# Editing an antibody Fv against bacterial sigma-70

A tyrosine sits directly beside an arginine in the middle of a helical, strongly basic surface on the bacterial RNA polymerase subunit sigma-70. That surface was the site for an antibody Fv, whose heavy chain (HC) and light chain (LC) are each numbered sequentially here. All structures and binding outcomes below came from calculation, and none was measured.

Target sequence: MPRSQYIREQKQRREEIRAYHDDQDHTWPETARHYGTTESNVKQLAYRARKERAREAEEAAKGPTLFDIDLDEVS

Starting Fv: VH: EVQLVQSGAEVKKPGESLRISCKGSGYSFTSDFISWVRQMPGKGLEWMGRIDPSDSDTNYSPSFQGHVTLSADKSISTAYLQWSSLKASDTAIYYCARPGDDWSGGFDSWGQGTLVTVSS VL: DIQMTQSPSSLSASVGDRVTITCRASQSVGYELNWYQQKPGKAPKLLIYADFILQSGVPSRFSGRLSGTDFTLTISSLQPEDFATYYCQQTQFDPSTFGQGTKVEIK

Backbone model:
Amino acid sequence: MPRSQYIREQKQRREEIRAYHDDQDHTWPETARHYGTTESNVKQLAYRARKERAREAEEAAKGPTLFDIDLDEVS
Amino acid sequence: EVQLVQSGAEVKKPGESLRISCKGSGYSFTSDFISWVRQMPGKGLEWMGRIDPSDSDTNYSPSFQGHVTLSADKSISTAYLQWSSLKASDTAIYYCARPGDDWSGGFDSWGQGTLVTVSS
Amino acid sequence: DIQMTQSPSSLSASVGDRVTITCRASQSVGYELNWYQQKPGKAPKLLIYADFILQSGVPSRFSGRLSGTDFTLTISSLQPEDFATYYCQQTQFDPSTFGQGTKVEIK
């Protein structure tokens, strides 16, 4: 499997695990059983997904800066 | 800048209790796990477990389950590793470490280490 | 638990040598392997994460590569500051596990 495809698929898998627990209100034992792994593993995968979401949200919030708001105010 | 600053070296006797600390700064303390890593004299690195400081949820390596306790006080951005009864085999350097923001979970920030010496 | 078997346990090399350290996982961990450098009396330092990505500030003479279940750390031209102990770590599965270390010594 190409490395870029692996990274995309693992990121998607972590986000699915996070959503299953955080957004769909399943418990950690239910989540572990659903994904065929341990509670400790689903917790660490969800954690990594939350970090990625927070980083992406921070980047999106930065958007265009005051440079984009600087109209023709400067001669 | 992320910093993890650990408490100073300890010299203890078998049977004594001990709590060592790791204070985080330069990031949102409750946003990141803190892992603890043991290094016995002349040996490699061993992951002991981690704590989520936001809710104090802990996960231990099977080798350390029941032997140590991890805790955190998020009001002072500090994680703790403690023993209720030290053994001579607990002589080691103990590191706290924080995973980076990337997906790999590599520990990009480490405390300076706390040497714990347990001898009669 | 995933066992990480590092080889060699130690090696002696001269400045300018190409050095190769191998870490084998007991089962697939994908690309989720990190490399650390540790000098005596210091905390470990992250060199490479996700198999091949250099941590900020790490010289380009360090590289990582995966072939099957074998991860390889290469130092293309050993420098005096590279004499240290190197550890791999897998992060795909809890408990996270380290290799036993490879000590790189001056010849």

In the starting model, the HC loops lay mainly along the target stretch from Ser40 to Lys51, which includes that pair, Tyr47 and Arg48. The LC reached the same stretch, as well as target Arg3 and Tyr6. Each variant was made from, and compared with, the best design so far, called the template.

## 1. LC E32D

LC Glu32 hydrogen-bonded to target Tyr6 and formed a salt bridge with Arg48. Shortening it with E32D was predicted to be tolerated, without gain, and the template stayed. Aspartate lost the Tyr6 bond but kept the salt bridge, suggesting that either acid could serve.

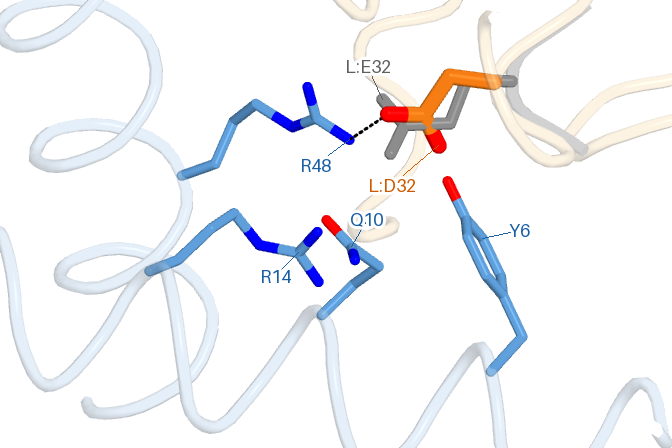
LC E32D near target Tyr6, Arg14 and Arg48, with the old side chain gray, the new one orange and target residues blue. The close-ups each come from a single predicted structure, whose polar contacts are dashed; the description keeps to bonds found in a majority of the models.

## 2. LC D94Q

D94Q replaced an LC aspartate that hydrogen-bonded to target Ser40, packed against Ser40 and Gln44, and made a backbone hydrogen bond with Asn41. Predicted affinity fell. Glutamine retained only the Gln44 packing, and neighboring hydrogen bonds disappeared, so the longer side chain may have fitted poorly.

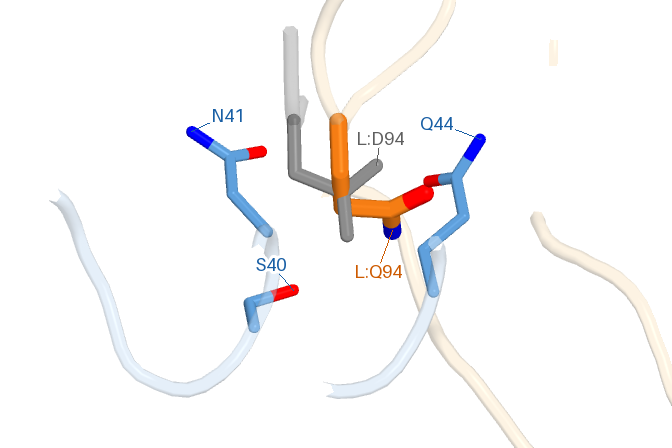
LC D94Q beside target Ser40, Asn41 and Gln44.

## 3. HC F33W and D102P

HC Phe33 lay against target Gln44 and Tyr47, with a backbone hydrogen bond to the latter, while HC Asp102 had no steady contact. Together, F33W and D102P left predicted affinity about level, and neither was kept. Tryptophan preserved the packing but lost the bond. Proline gained a backbone hydrogen bond to target Arg48 and rested on Lys51 and Arg55. Gains and losses may have cancelled.

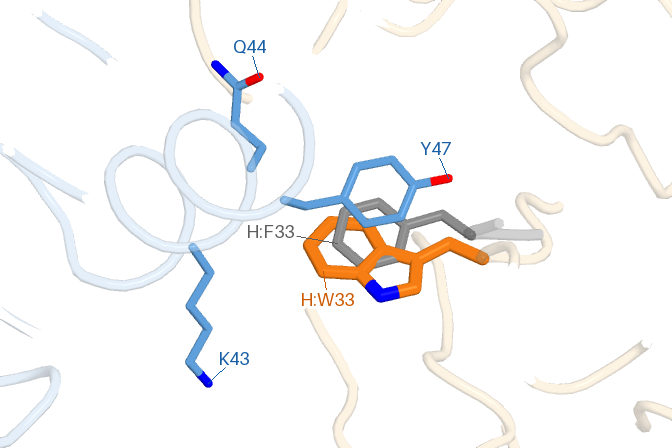
HC F33W with target Lys43, Gln44 and Tyr47.

## 4. HC D102P and G105I

Here D102P, at the unengaged HC Asp102, came with G105I, at an HC glycine that only grazed target Arg48. The calculation favored the pair, which became the template.

Pro102 packed against target Arg48, Lys51, Glu52 and Arg55 and made the backbone bond to Arg48. Ile105 also leaned on Arg48, while HC Asp101 switched its salt bridge from Lys51 to Arg55. Long charged side chains have nonpolar stems, and covering these probably helped.

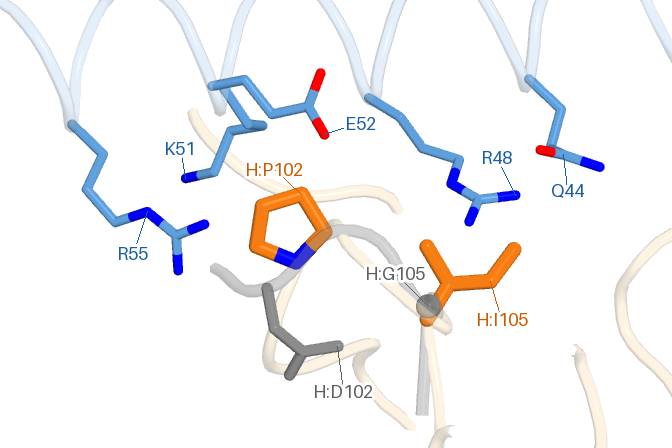
HC D102P and G105I among target Gln44, Arg48, Lys51, Glu52 and Arg55.

## 5. HC I105G and LC E32D

I105G removed the HC isoleucine resting on target Arg48, and E32D shortened the LC glutamate paired with that arginine. The combination was predicted to be damaging. Although Asp32 bridged to target Arg14 and Arg48, glycine hardly reached Arg48, and HC Pro102 lost part of its packing. Since E32D had earlier been neutral alone, the missing isoleucine was the likelier cause.

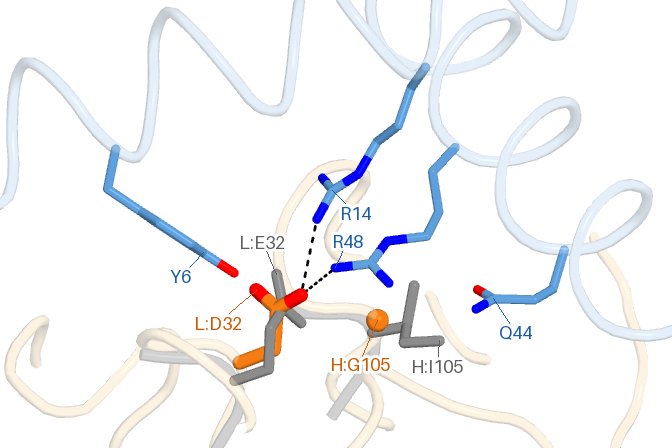
LC E32D and HC I105G with target Tyr6, Arg14, Gln44 and Arg48.

## 6. HC S31D and R50Y

HC Ser31 brushed target Tyr47 and Lys51, and HC Arg50 hydrogen-bonded to the side chain and backbone of target Ser40. With S31D and R50Y, predicted affinity fell sharply. Asp31 gained a backbone bond to Lys51, but Tyr50 made only glancing contact. Losing the Ser40 bonds with nothing in their place may have mattered, though neither edit was tested alone.

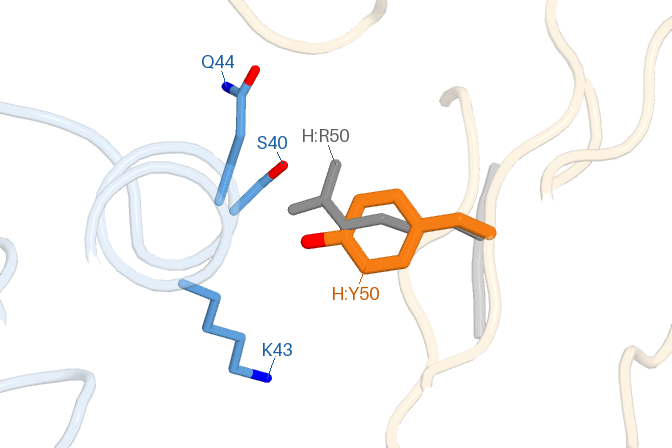
HC R50Y near target Ser40, Lys43 and Gln44.

## 7. LC Y31S

LC Tyr31 packed against target Arg3 and Tyr6 and hydrogen-bonded to the backbone of Met1. Y31S was strongly disfavored by the calculation. Serine still contacted Tyr6 but left Met1 and Arg3, and the salt bridge from LC Asp51 to Arg3 vanished. The large ring probably helped hold this end of the target.

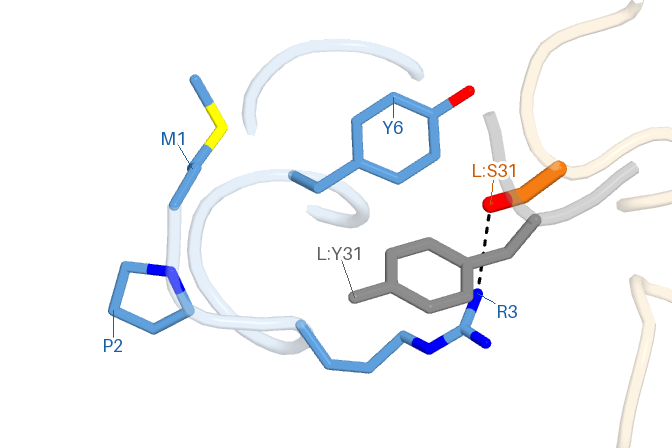
LC Y31S with target Met1, Pro2, Arg3 and Tyr6.

## 8. LC Y31T

Y31T put threonine in place of the same LC tyrosine, which spanned target Met1, Arg3 and Tyr6. Predicted affinity fell, though less steeply than with serine. Threonine touched only Tyr6, suggesting that a small hydroxyl-bearing side chain could not match the ring's reach.

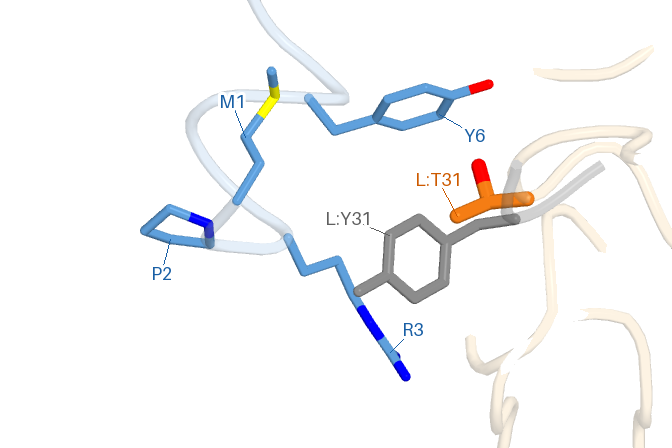
LC Y31T with target Met1, Pro2, Arg3 and Tyr6.

## 9. HC T58D and LC D94N

T58D changed an HC threonine with no steady contact, while D94N neutralized the LC aspartate bonded to target Ser40 and Asn41. This variant was predicted to be highly damaging. Asp58 stayed unengaged. Asn94 packed on Ser40 and Gln44 but lost the Ser40 hydrogen bond, and HC Arg50 and Asn59 also loosened from Ser40. That local unravelling may have contributed, but the blame could not be divided.

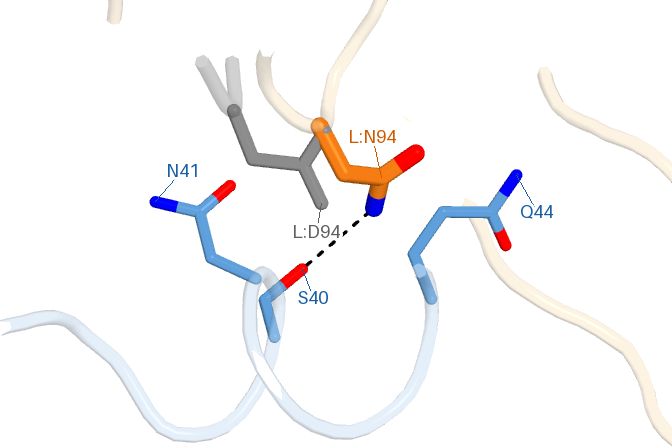
LC D94N beside target Ser40, Asn41 and Gln44.

## 10. LC D94S

D94S placed a smaller residue where LC Asp94 met target Ser40 and Asn41. The calculation disfavored it. Serine reproduced the aspartate's contacts, so these did not explain the result. Elsewhere, HC Arg50 lost its bond to the Ser40 backbone and HC Pro102 its packing on Arg48.

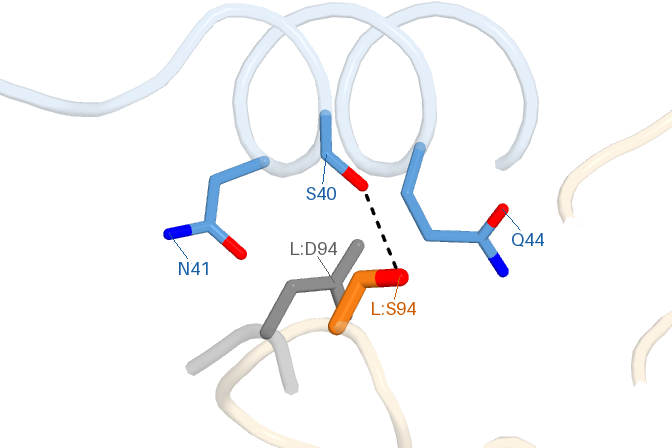
LC D94S beside target Ser40, Asn41 and Gln44.

## 11. HC N59L and P102N

HC Asn59 rested on target Ser40, and HC Pro102 on Arg48, Lys51, Glu52 and Arg55. After N59L and P102N, predicted affinity fell. Leucine kept the Ser40 contact, whereas Asn102 merely skimmed Arg55. Losing proline's broad packing seemed the simplest explanation, although LC Asp94 also lost contacts.

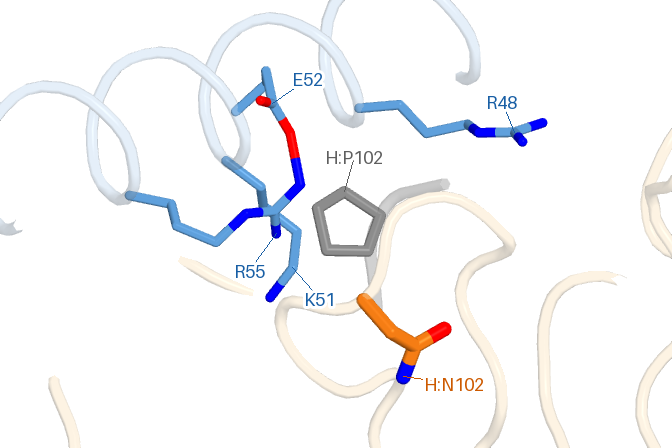
HC P102N facing target Arg48, Lys51, Glu52 and Arg55.

## 12. HC D32N and LC D51S

These edits each removed an acid: HC Asp32 hydrogen-bonded to target Tyr47 and paired with Lys51, and LC Asp51 paired with Arg3. Predicted affinity dropped steeply. Neither replacement held a steady contact, and the Fv shifted on the target. One or both charges probably anchored it to this basic surface.

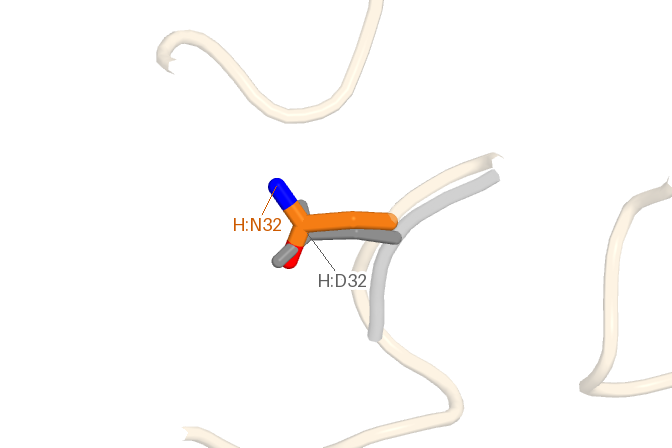
HC D32N, with the old binder laid onto the new pose and no target residue close enough to draw.

## 13. LC G30N and D94E

G30N added a side chain where LC Gly30 grazed target Tyr6, and D94E lengthened the LC acid at target Ser40 and Asn41. The pair was heavily disfavored by the calculation. Asn30 made a backbone bond with Tyr6 and Glu94 kept its hydrogen bonds, but the pose moved and HC Pro99 left target Tyr47. The added bulk at either position may have displaced the Fv.

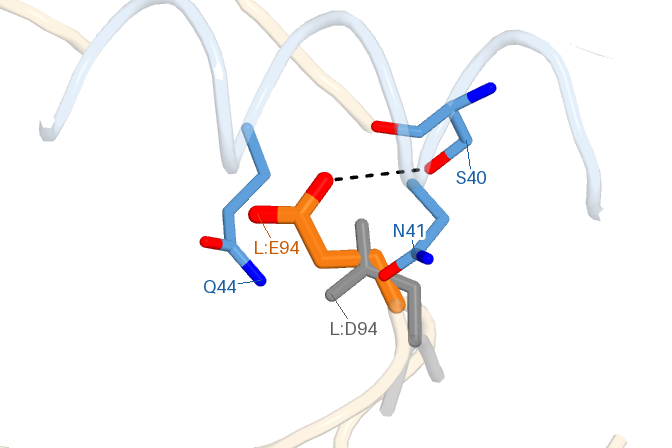
LC D94E beside target Ser40, Asn41 and Gln44.

## 14. LC F52D

LC Phe52 packed against target Arg3 and Val74. Exchanging the ring for an acid, F52D, was predicted to be advantageous, and the edit joined the template. Asp52 formed a salt bridge with Arg3, and LC Ala50 gained a backbone bond to it. With LC Tyr31 already packing on this arginine, a complementary charge apparently offered more than another ring.

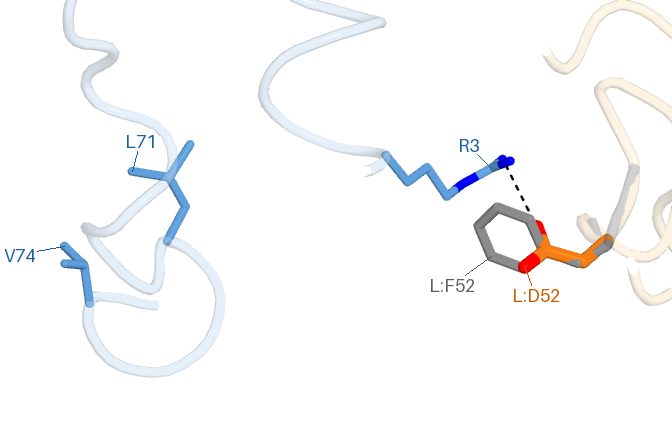
LC F52D with target Arg3, Leu71 and Val74.

## 15. HC W103L

HC Trp103 lay across target Tyr6, Ile7, Gln10 and Arg14, with backbone hydrogen bonds to Arg14 and Arg48. Predicted affinity rose with W103L, which was carried forward. Leucine kept only the Ile7 packing and the Arg48 bond, but HC Pro102 regained contacts with Arg48 and Glu52 that had lapsed with F52D. The smaller residue may have let the loop settle better despite touching less itself.

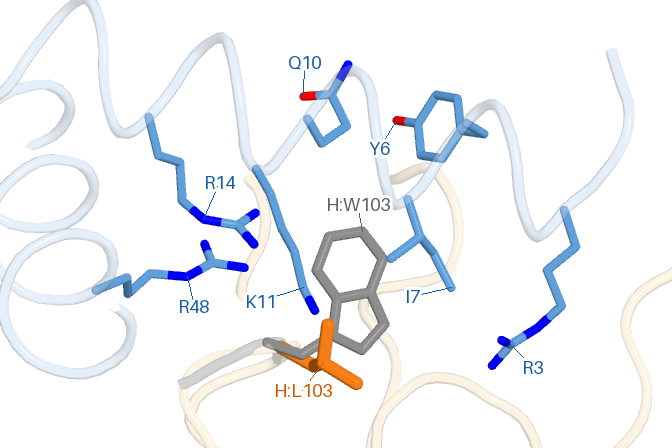
HC W103L among target Arg3, Tyr6, Ile7, Gln10, Arg14 and Arg48.

## 16. LC E32D and D94V

In this template, LC Glu32 bridged to target Arg14 and Arg48, and LC Asp94 hydrogen-bonded to Ser40, Asn41 and Gln44. The calculation favored E32D with D94V, making this the new template.

Asp32 kept the Arg48 bridge. Val94 packed against Ser40 and Gln44 and retained the backbone bond to Asn41, while HC Asn59 replaced HC Arg50 in hydrogen-bonding to Ser40. Position 94 therefore did not require a charge. A compact branched shape may have suited it, though valine was never tested alone.

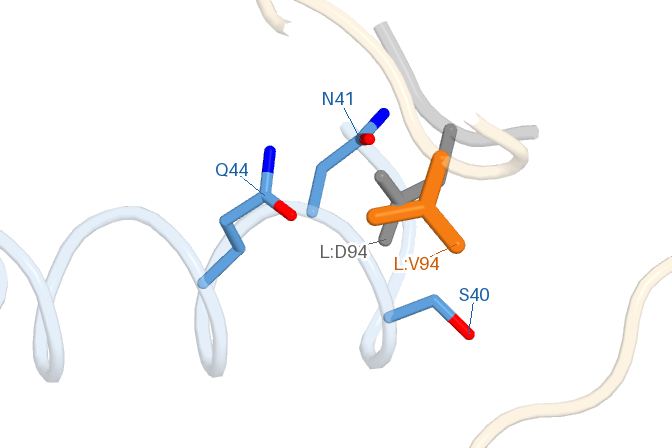
LC D94V beside target Ser40, Asn41 and Gln44.

## 17. HC D32Q and F33V

D32Q and F33V changed the HC aspartate that held target Tyr47 and Lys51 and the adjacent phenylalanine lying on Tyr47. They were predicted to be severely damaging. Valine still touched Tyr47, but glutamine had no steady partner and the pose shifted. This echoed variant 12 and pointed to HC Asp32 as an anchor, although both variants carried a second edit.

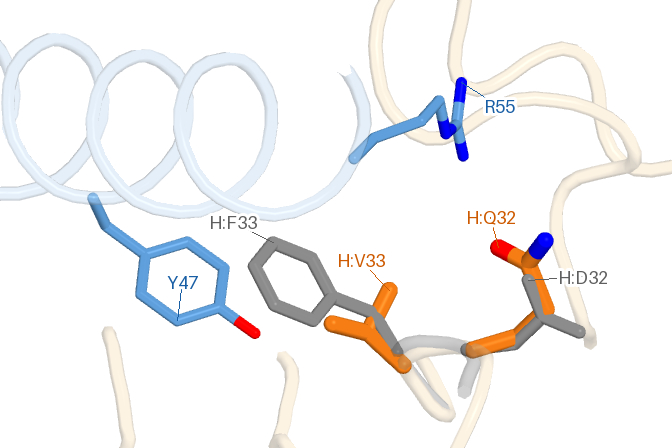
HC F33V and D32Q with target Tyr47 and Arg55, the old binder laid onto the new pose.

## 18. HC I105R and LC Y31P

HC Ile105 packed against target Gln44 and Arg48, and LC Tyr31 against Arg3 and Tyr6. With I105R and Y31P, predicted affinity fell drastically, and the calculation could not place the Fv reliably. No contacts could be read, but charge repulsion from Arg48 and loss of the tyrosine ring were both plausible causes.

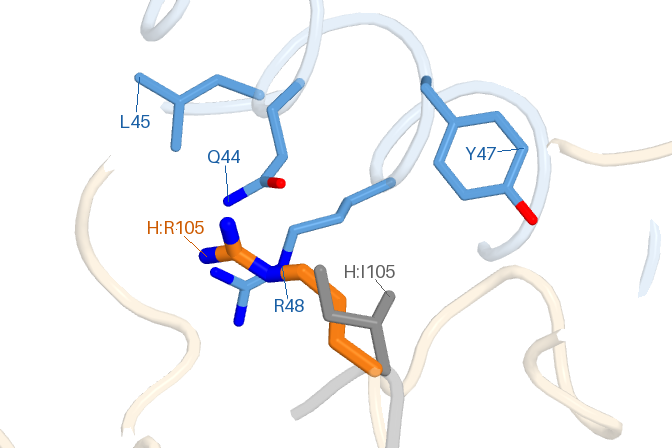
HC I105R near target Gln44, Tyr47 and Arg48, with the variant laid onto the earlier design's pose.

## What the target wants

The best design was variant 16, carrying HC D102P, W103L and G105I with LC E32D, F52D and D94V. Its interface was confidently modelled, and its predicted affinity was far above that of the starting Fv.

Final Fv: VH: EVQLVQSGAEVKKPGESLRISCKGSGYSFTSDFISWVRQMPGKGLEWMGRIDPSDSDTNYSPSFQGHVTLSADKSISTAYLQWSSLKASDTAIYYCARPGDPLSIGFDSWGQGTLVTVSS VL: DIQMTQSPSSLSASVGDRVTITCRASQSVGYDLNWYQQKPGKAPKLLIYADDILQSGVPSRFSGRLSGTDFTLTISSLQPEDFATYYCQQTQFVPSTFGQGTKVEIK

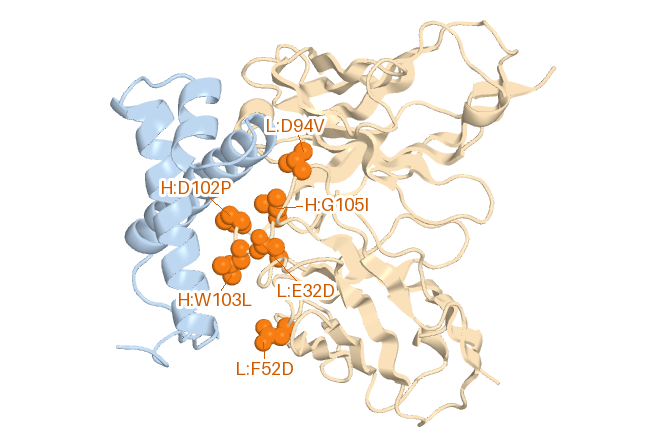
The final complex, with the target pale blue, the binder pale orange and side chains that differ from the start as orange spheres.

The predictions favored acids placed directly against the target's bases: HC Asp32 at Lys51, LC Asp52 at Arg3, and aspartate or glutamate at LC position 32 for Arg48. HC Asp57 also paired with target Lys43, but was never varied.

They also favored nonpolar cover, with HC Pro102 and Ile105 around target Arg48, leucine over tryptophan at HC position 103, and LC Tyr31 across Arg3 and Tyr6. HC Phe33 and Pro99 supplied the packing on target Tyr47. At LC position 94, valine appeared in a favored pair, whereas every polar replacement appeared in a disfavored variant.

The predictions argued against shrinking LC Tyr31 and, less directly because the edits were paired, against neutralizing HC Asp32, replacing HC Arg50 with tyrosine, or giving up the nonpolar residues at HC positions 102 and 105.